The target was a DUF2939 domain-containing protein from Inhella.

Target sequence: MKPQPSLTFQRHWRWLYFGLGLLALPLLGWVFSGPHRADVTVVAKPWRRLVEIERRVLEMQSDWCDRLPAEAQGVERQMREDPSGQRGLAEYCRFRAPEWRRRRFAVADGEAPVPPFWPALELQNPGSPEGERAGRRLAEQELLLRAEDGREWTCRLSVADWQRLALGQQLRLQVDRFGVADCASFLAR

Starting nanobody, numbered sequentially along the chain: QVQLQESGGGLVQAGDSLRLSCAASGRFVEYYGMGWFRQAPGKEREFVAGIDDEGIITHYADFVKGRFTISRDNVKNTVYLQMNSLKPEDTAVYYCAATLNSDGLGKRSYYLYWGQGTQVTVSS

In silico complex, binder last:
């Protein structure tokens, strides 16, 4: 004779199903939304070294006339109340003055096994007011990764990580559901 | 290392508008300024419009006279040339090109990579 469930027995079973549902839903969501893995090969290791090349460019600027730079050109003056109250009514200037601005890049690029090197700088009139100067240096290195099905990804890496990986090396790349690679996924060591 | 593919050319009538696209691909494409040039048969390739790598600085040839607008979408690495009020004189092959020099947007010799071109024909 099978016992019929009582109201107390149904209450305990509802707690079990509720508890299982609370655990199963997040676990299922986590499983189905998790990253996919692709077996990839390192097919290229390109690198680039850039140097920003700056020139002085006349730019329209404004400031209180007592802060006017010596190289200011086309100065227009007008009286203005200082909102801080420190000057009161004083002359405010609009003018053009030279500022260093990035105008071009000097570039060296290549691929492993050729080691990275910085470009030769061919600065025009260095040291003159109209001349060029070297600015910020930018170092970039990448892996080009290809799966057997022809899908490709590009990963930018630090120099240290990039140097440890070889052309032709096989890697497992984590790729999310949108096809975006996790470029750190093969670096966990 | 940079590959450029033009699209959007075709046959239109005078007064029509046309938008050219240039898709840039390859390594480190985000550092390049882009330009449009054109070449009519028997003539030298001439500058049309240029835009720097950040999309802030633009430069136009004098013959444009406000009819053309250059723009870029750095998410898609695509540069556009919106051409309005087209004239039969605008008939040419239009080329996309890439440069590392913002002072050289109008200088053909500063452009390092070139597309294959797209034909624009404007009938009267």
């Amino acid at each position: 004779m099978k016992p019929q469930p009582s109201l107390t027995f149904q209450r305990h079973w509802r707690w079990l199903y509720f508890g299982l549902g609370l655990l199963a839903l997040p676990l299922l969501g986590w499983v189905f939304s998790g990253p996919h893995r692709a077996d990839v090969t390192v097919v290229a290791k390109p690198w680039r070294r850039l140097v920003e090349i700056e020139r002085r460019v006349l730019e329209m600027q404004s400031d209180w006339c007592d802060r006017l730079p010596a190289e200011a050109q086309g100065v227009e003056r007008q009286m203005r109340e200082d909102p801080s109250g420190q000057r009161g009514l004083a002359e405010y200037c609009r003018f053009r003055a030279p500022e260093w601005r990035r105008r071009r890049f000097a570039v060296a690029d290549g691929e492993a096994p050729v080691p990275p090197f910085w470009p030769a700088l061919e600065l025009q009139n260095p040291g003159s007011p109209e001349g060029e100067r070297a600015g910020r240096r930018l170092a970039e290195q990448e892996l080009l990764l290809r799966a057997e099905d022809g899908r490709e990804w590009t990963c930018r890496l630090s120099v240290a990580d990039w140097q440890r990986l070889a052309l032709g090396q096989q890697l497992r790349l984590q790729v999310d559901r949108f096809g975006v690679a996790d470029c750190a996924s093969f670096l966990a060591r | 290392q940079v590959q450029l593919q033009e699209s959007g050319g075709g046959l239109v009538q005078a007064g029509d508008s046309l938008r050219l696209s240039c898709a840039a691909s390859g390594r480190f494409v985000e550092y390049y300024g882009m330009g449009w040039f054109r070449q009519a048969p028997g003539k030298e390739r001439e500058f049309v419009a240029g835009i720097d790598d950040e999309g802030i600085i633009t430069h136009y040839a004098d013959f444009v006279k406000g009819r053309f607008t250059i723009s870029r979408d750095n998410v898609k690495n695509t540069v556009y040339l919106q051409m309005n009020s087209l004239k039969p004189e605008d008939t040419a092959v239009y080329y996309c090109a890439a440069t590392l020099n913002s002072d050289g947007l109008g200088k053909r010799s500063y452009y390092l990579y070139w597309g294959q071109g797209t034909q624009v024909t404007v009938s009267s």

Nothing was measured at the bench; all structures and binding outcomes were computed predictions.

## Mutant 1: aspartate 103 to tyrosine

Binder Asp103, in CDR3, formed salt bridges with target Arg55 and Arg103 and also lay against the latter. Tyrosine was evaluated in its place, and the predicted effect on binding was strongly unfavorable. The mutant could not be placed reliably on the target. Removing a negative charge held by two arginines was the likely cost, and the starting design remained the reference.

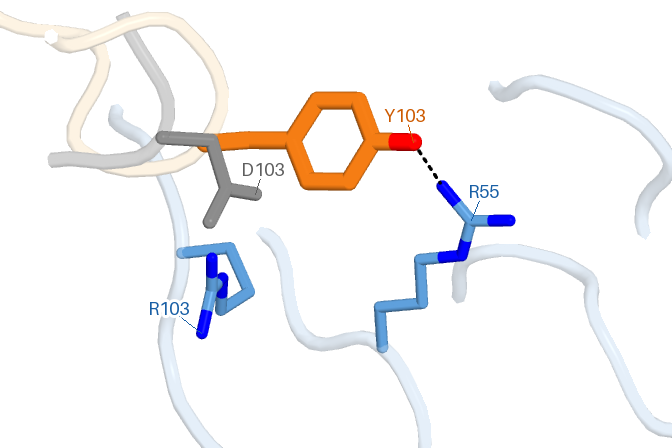
Binder aspartate 103 (gray) to tyrosine (orange), with target Arg55 and Arg103 (blue). Dashes in these pictures mark polar contacts in a single prediction; the discussion ignores those that don't recur across predictions.

## Mutant 2: aspartate 103 to glutamate

This substitution kept the charge facing target Arg55 and Arg103 but lengthened the side chain by one methylene. The mutant was dropped, as it was predicted to bind far worse. No dependable binding geometry emerged. Charge alone seemed insufficient, so the shorter reach of aspartate probably mattered too.

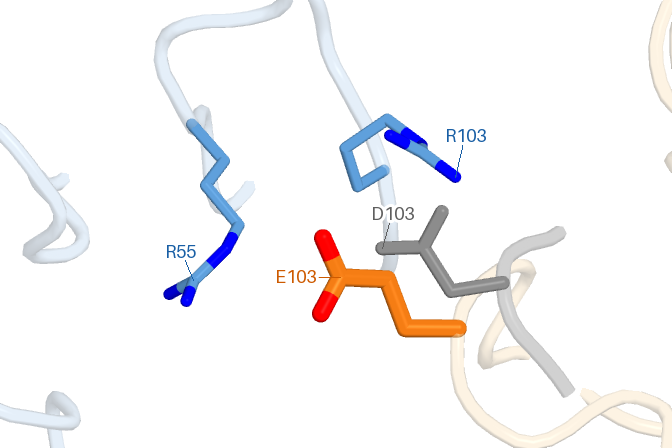
Binder aspartate 103 to glutamate, with target Arg55 and Arg103.

## Mutant 3: phenylalanine 28 to tryptophan

In CDR1, binder Phe28 rested against target Trp47, Arg48, Glu140 and Glu142. Modelling tryptophan there suggested better binding, and this mutant became the reference.

Trp28 kept the packing against target Trp47, Arg48 and Glu142, reached Pro46, and hydrogen-bonded to Glu140 and Glu142. The indole probably suited this partly acidic patch because it offers both a broader ring and an NH donor.

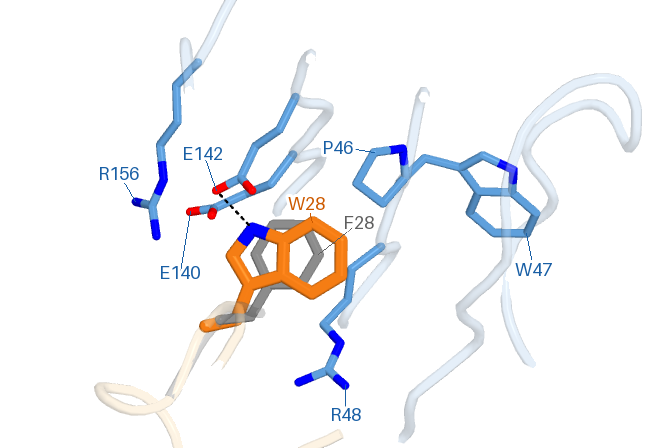
Binder phenylalanine 28 to tryptophan, with target Pro46, Trp47, Arg48, Glu140 and Glu142.

## Mutant 4: aspartate 103 to tyrosine

With Trp28 in place, tyrosine again replaced binder Asp103, the partner of target Arg55 and Arg103. After the substitution, the binder was predicted to hold the target far more loosely than the reference did. Its placement was uncertain, and the gain in CDR1 apparently could not offset the missing salt bridges.

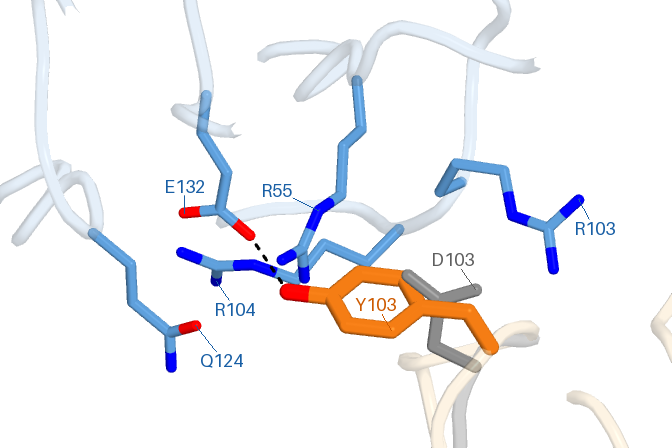
Binder aspartate 103 to tyrosine, with target Arg55, Arg103, Arg104, Gln124 and Glu132.

## Mutant 5: isoleucine 56 to arginine

Binder Ile56, in CDR2, had no lasting contact with the target. Arginine was evaluated there, and the computed verdict was favorable, so Arg56 joined Trp28 in the reference. The new side chain found no consistent partner on the target either, and the contacts did not explain the gain.

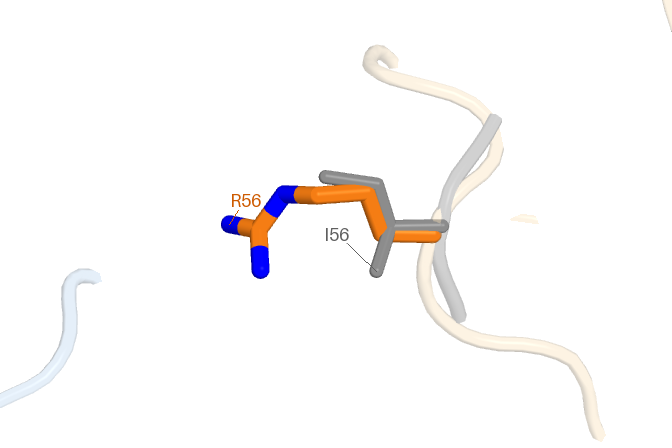
Binder isoleucine 56 to arginine, with no target residue near enough to draw.

## Mutant 6: aspartate 103 to tryptophan

Binder Asp103, still paired with target Arg55 and Arg103, was exchanged for the largest aromatic side chain. The mutant was discarded, with much weaker binding predicted. It gave no trustworthy complex to inspect. As with tyrosine and glutamate, the result pointed to a site that needed a short, acidic residue.

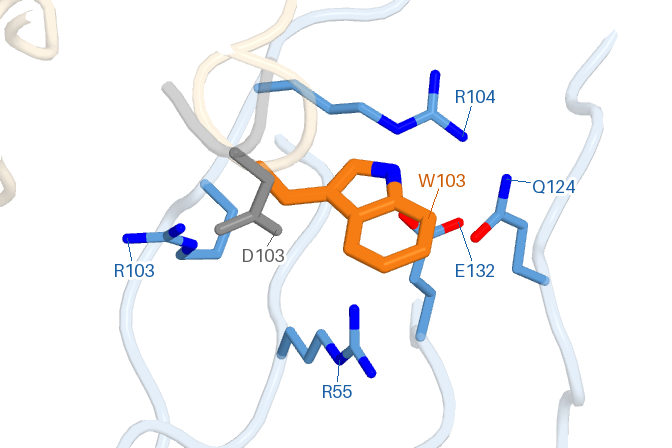
Binder aspartate 103 to tryptophan, with target Arg55, Arg103, Arg104, Gln124 and Glu132.

## Mutant 7: leucine 100 to tryptophan

Binder Leu100, in CDR3, sat against target Phe105 and Val107 and shared a backbone hydrogen bond with Phe105. Modelling tryptophan suggested far poorer binding, and leucine stayed. No reliable arrangement of the complex was found. The indole may have been too bulky for a place where the two backbones ran so close together.

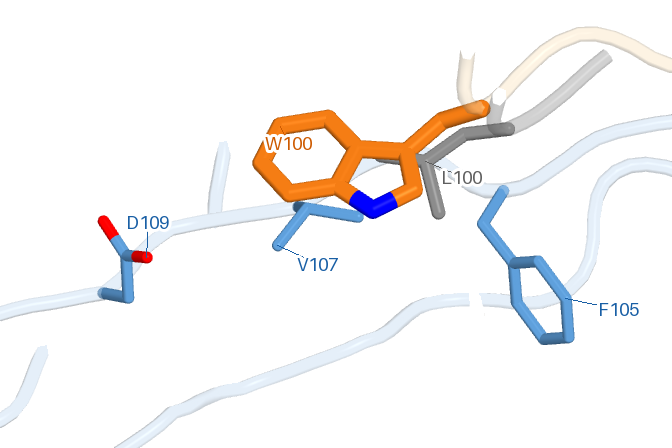
Binder leucine 100 to tryptophan, with target Phe105, Val107 and Asp109.

## Mutant 8: serine 102 to phenylalanine

Binder Ser102, in CDR3, touched target Arg103 and hydrogen-bonded to its backbone through both main chain and hydroxyl. With phenylalanine there, the binder was expected to grip the target more tightly than the reference did, and the substitution was carried forward.

Phe102 kept the main-chain bond and lay against target Arg102, Arg103 and Phe105. Elsewhere, binder Arg27 gained contact with target Glu142, and binder Trp28 with target Gln141. Covering an aromatic ring and the long arginine side chains probably outweighed the loss of the hydroxyl bond.

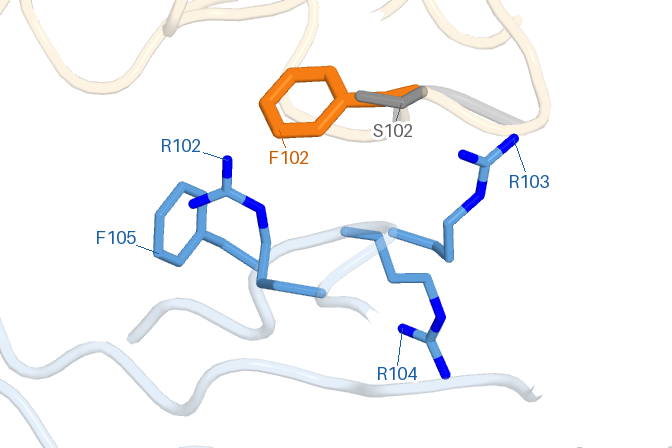
Binder serine 102 to phenylalanine, with target Arg102, Arg103, Arg104 and Phe105.

## Mutant 9: tryptophan 28 to tyrosine

Binder Trp28 now spanned target Pro46, Trp47, Arg48, Glu140, Gln141 and Glu142, with a hydrogen bond to Glu142. Tyrosine was assessed, and the prediction was strongly unfavorable, leaving the reference unchanged.

Tyr28 met target Arg48, Glu140, Glu142 and Arg156, but lost Pro46, Trp47, Gln141 and the hydrogen bond. A single ring, even with a hydroxyl, seemed unable to cover the patch as the indole had.

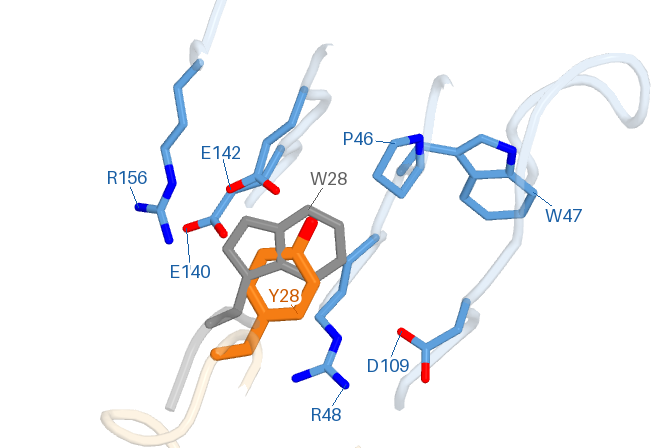
Binder tryptophan 28 to tyrosine, with target Pro46, Trp47, Arg48, Glu140, Glu142 and Arg156.

## Mutant 10: aspartate 53 to glutamine

Binder Asp53, in CDR2, formed a salt bridge with target Arg102. The glutamine mutant was dropped, since it was computed to bind worse.

Gln53 made only a hydrogen bond to that arginine. Binder Phe102 lost contact with target Arg102, as did binder Trp28 with target Gln141, while binder Asp103 came near the similarly charged target Glu132. A neutral amide was probably a weaker anchor for the arginine than a carboxylate.

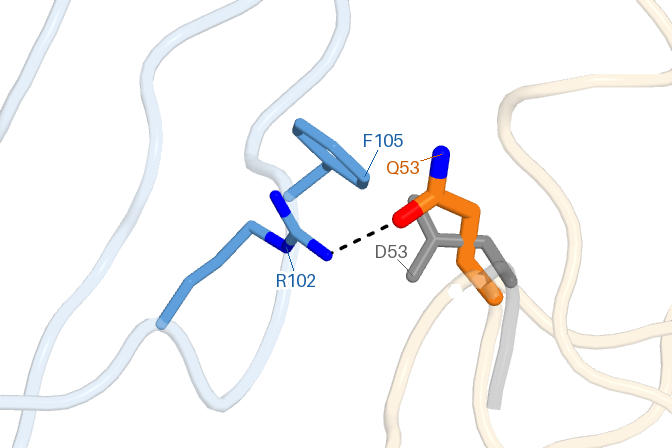
Binder aspartate 53 to glutamine, with target Arg102 and Phe105.

## Mutant 11: phenylalanine 102 to glutamine

Binder Phe102 covered target Arg102, Arg103 and Phe105. Calculations on glutamine suggested much poorer binding, so phenylalanine was retained.

Gln102 preserved only the backbone bond to target Arg103. Binder Leu100 no longer packed against target Phe105, nor binder Trp28 against target Gln141. Together with the serine comparison, this implied that a ring served the site better than a polar side chain.

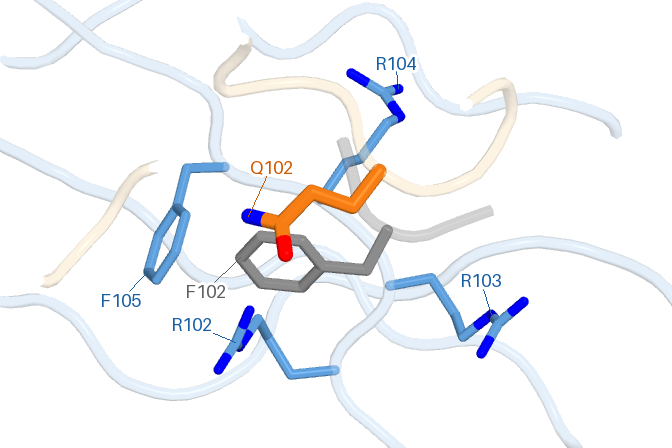
Binder phenylalanine 102 to glutamine, with target Arg102, Arg103, Arg104 and Phe105.

## Mutant 12: aspartate 52 to tyrosine

Binder Asp52, in CDR2, only grazed target Arg102. After the change to tyrosine, the modelled hold on the target was far looser than that of the reference, and aspartate stayed.

Tyr52 made no persistent target contact. As in mutant 10, binder Phe102 and Trp28 parted from target Arg102 and Gln141 respectively, and binder Asp103 approached target Glu132. The harm may have been indirect, with added bulk or lost charge unsettling the surroundings of target Arg102.

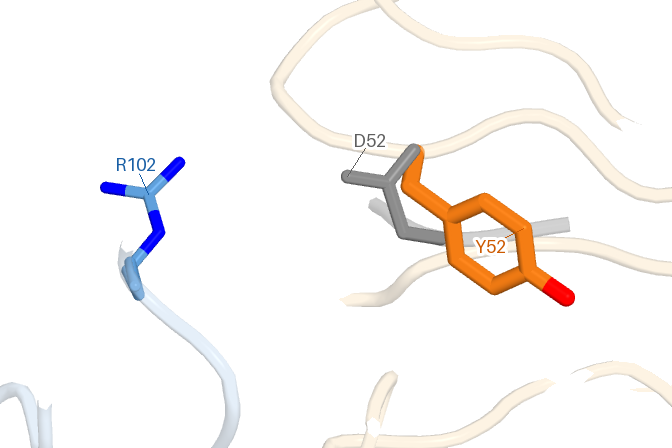
Binder aspartate 52 to tyrosine, with target Arg102.

## Mutant 13: tyrosine 31 to glutamine

Binder Tyr31, in CDR1, leaned on target Leu50, Phe105 and Glu140 and hydrogen-bonded to Glu140. Glutamine was evaluated, and the predicted effect was about neutral, so the reference kept tyrosine.

Gln31 still touched target Leu50 and hydrogen-bonded to both Arg48 and Glu140. Binder Arg27 traded its packing against target Glu142 for a salt bridge with target Glu111, and binder Trp28 lost target Gln141. The new polar contacts may have balanced the lost packing.

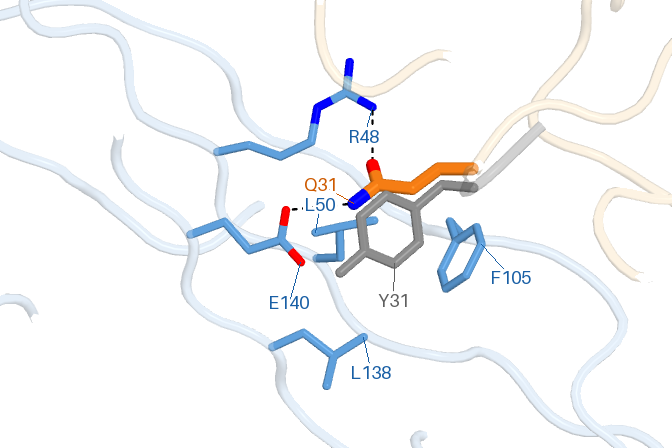
Binder tyrosine 31 to glutamine, with target Arg48, Leu50, Phe105, Leu138 and Glu140.

## Mutant 14: tryptophan 28 to threonine

A small, branched side chain replaced binder Trp28, which bridged the target stretches Pro46 to Arg48 and Glu140 to Glu142. Modelling suggested far weaker binding, and the mutant was set aside.

Thr28 merely brushed target Arg48, Glu140 and Arg156. Binder Arg27 left target Pro46 and settled against target Arg48, bringing positive charges together. Loss of the broad ring surface was the likely main cause.

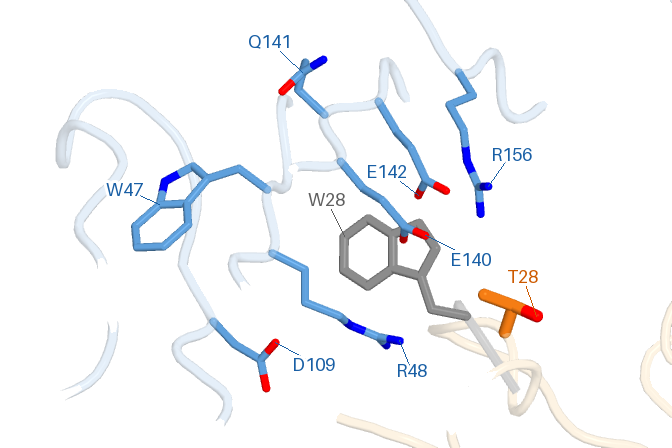
Binder tryptophan 28 to threonine, with target Trp47, Arg48, Glu140, Gln141, Glu142 and Arg156.

## Mutant 15: arginine 27 to asparagine

Binder Arg27, in CDR1, lay along target Pro46 and Glu142 and formed a salt bridge with the latter. The calculation for asparagine indicated poorer binding, and arginine was kept.

Asn27 scarcely reached target Glu142, and binder Trp28 lost target Gln141. Binder Glu30 no longer sat near the negative charge of target Glu140, but that relief apparently did not repay the lost salt bridge and packing.

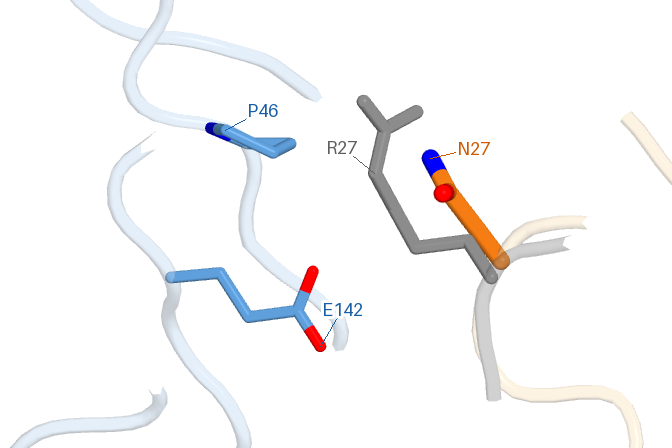
Binder arginine 27 to asparagine, with target Pro46 and Glu142.

## The best design

The best design combined phenylalanine 28 to tryptophan, isoleucine 56 to arginine and serine 102 to phenylalanine. It was predicted to bind far better than the starting nanobody, and its interface was modelled with confidence.

Final sequence: QVQLQESGGGLVQAGDSLRLSCAASGRWVEYYGMGWFRQAPGKEREFVAGIDDEGRITHYADFVKGRFTISRDNVKNTVYLQMNSLKPEDTAVYYCAATLNFDGLGKRSYYLYWGQGTQVTVSS

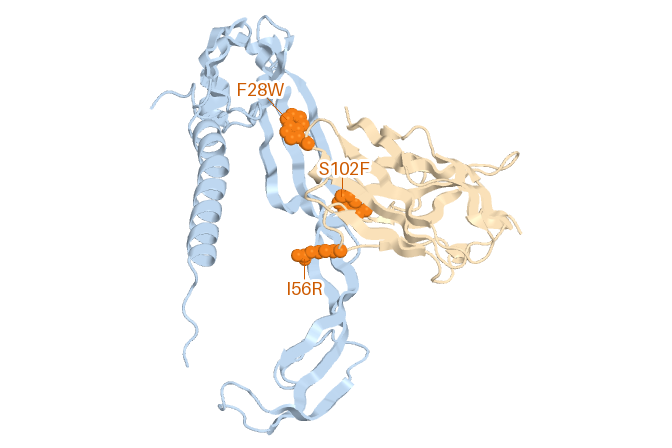
The whole final complex, with the target pale blue, the binder pale orange and the substituted side chains as orange spheres.

## What the predictions favored

In CDR1, the predictions favored tryptophan at binder position 28, spanning the target strands around Trp47 and Glu142; phenylalanine, tyrosine and threonine all fell short of it. They preferred long, positive arginine to asparagine at position 27, beside target Glu142, while position 31 accepted tyrosine or glutamine.

In CDR3, they favored backbone pairing with target Arg103 and Phe105, supported by leucine at binder position 100, an aromatic ring at 102 and a short acid at 103, facing target Arg55 and Arg103. In CDR2, they favored keeping binder Asp52 and Asp53 near target Arg102, and arginine at position 56 for no evident structural reason.

The changes to avoid, by these predictions, were removing the acids that faced the target's arginines, lengthening binder Asp103 even to glutamate, adding bulky rings at binder positions 52 or 100, and giving up ring surface at 28 or 102.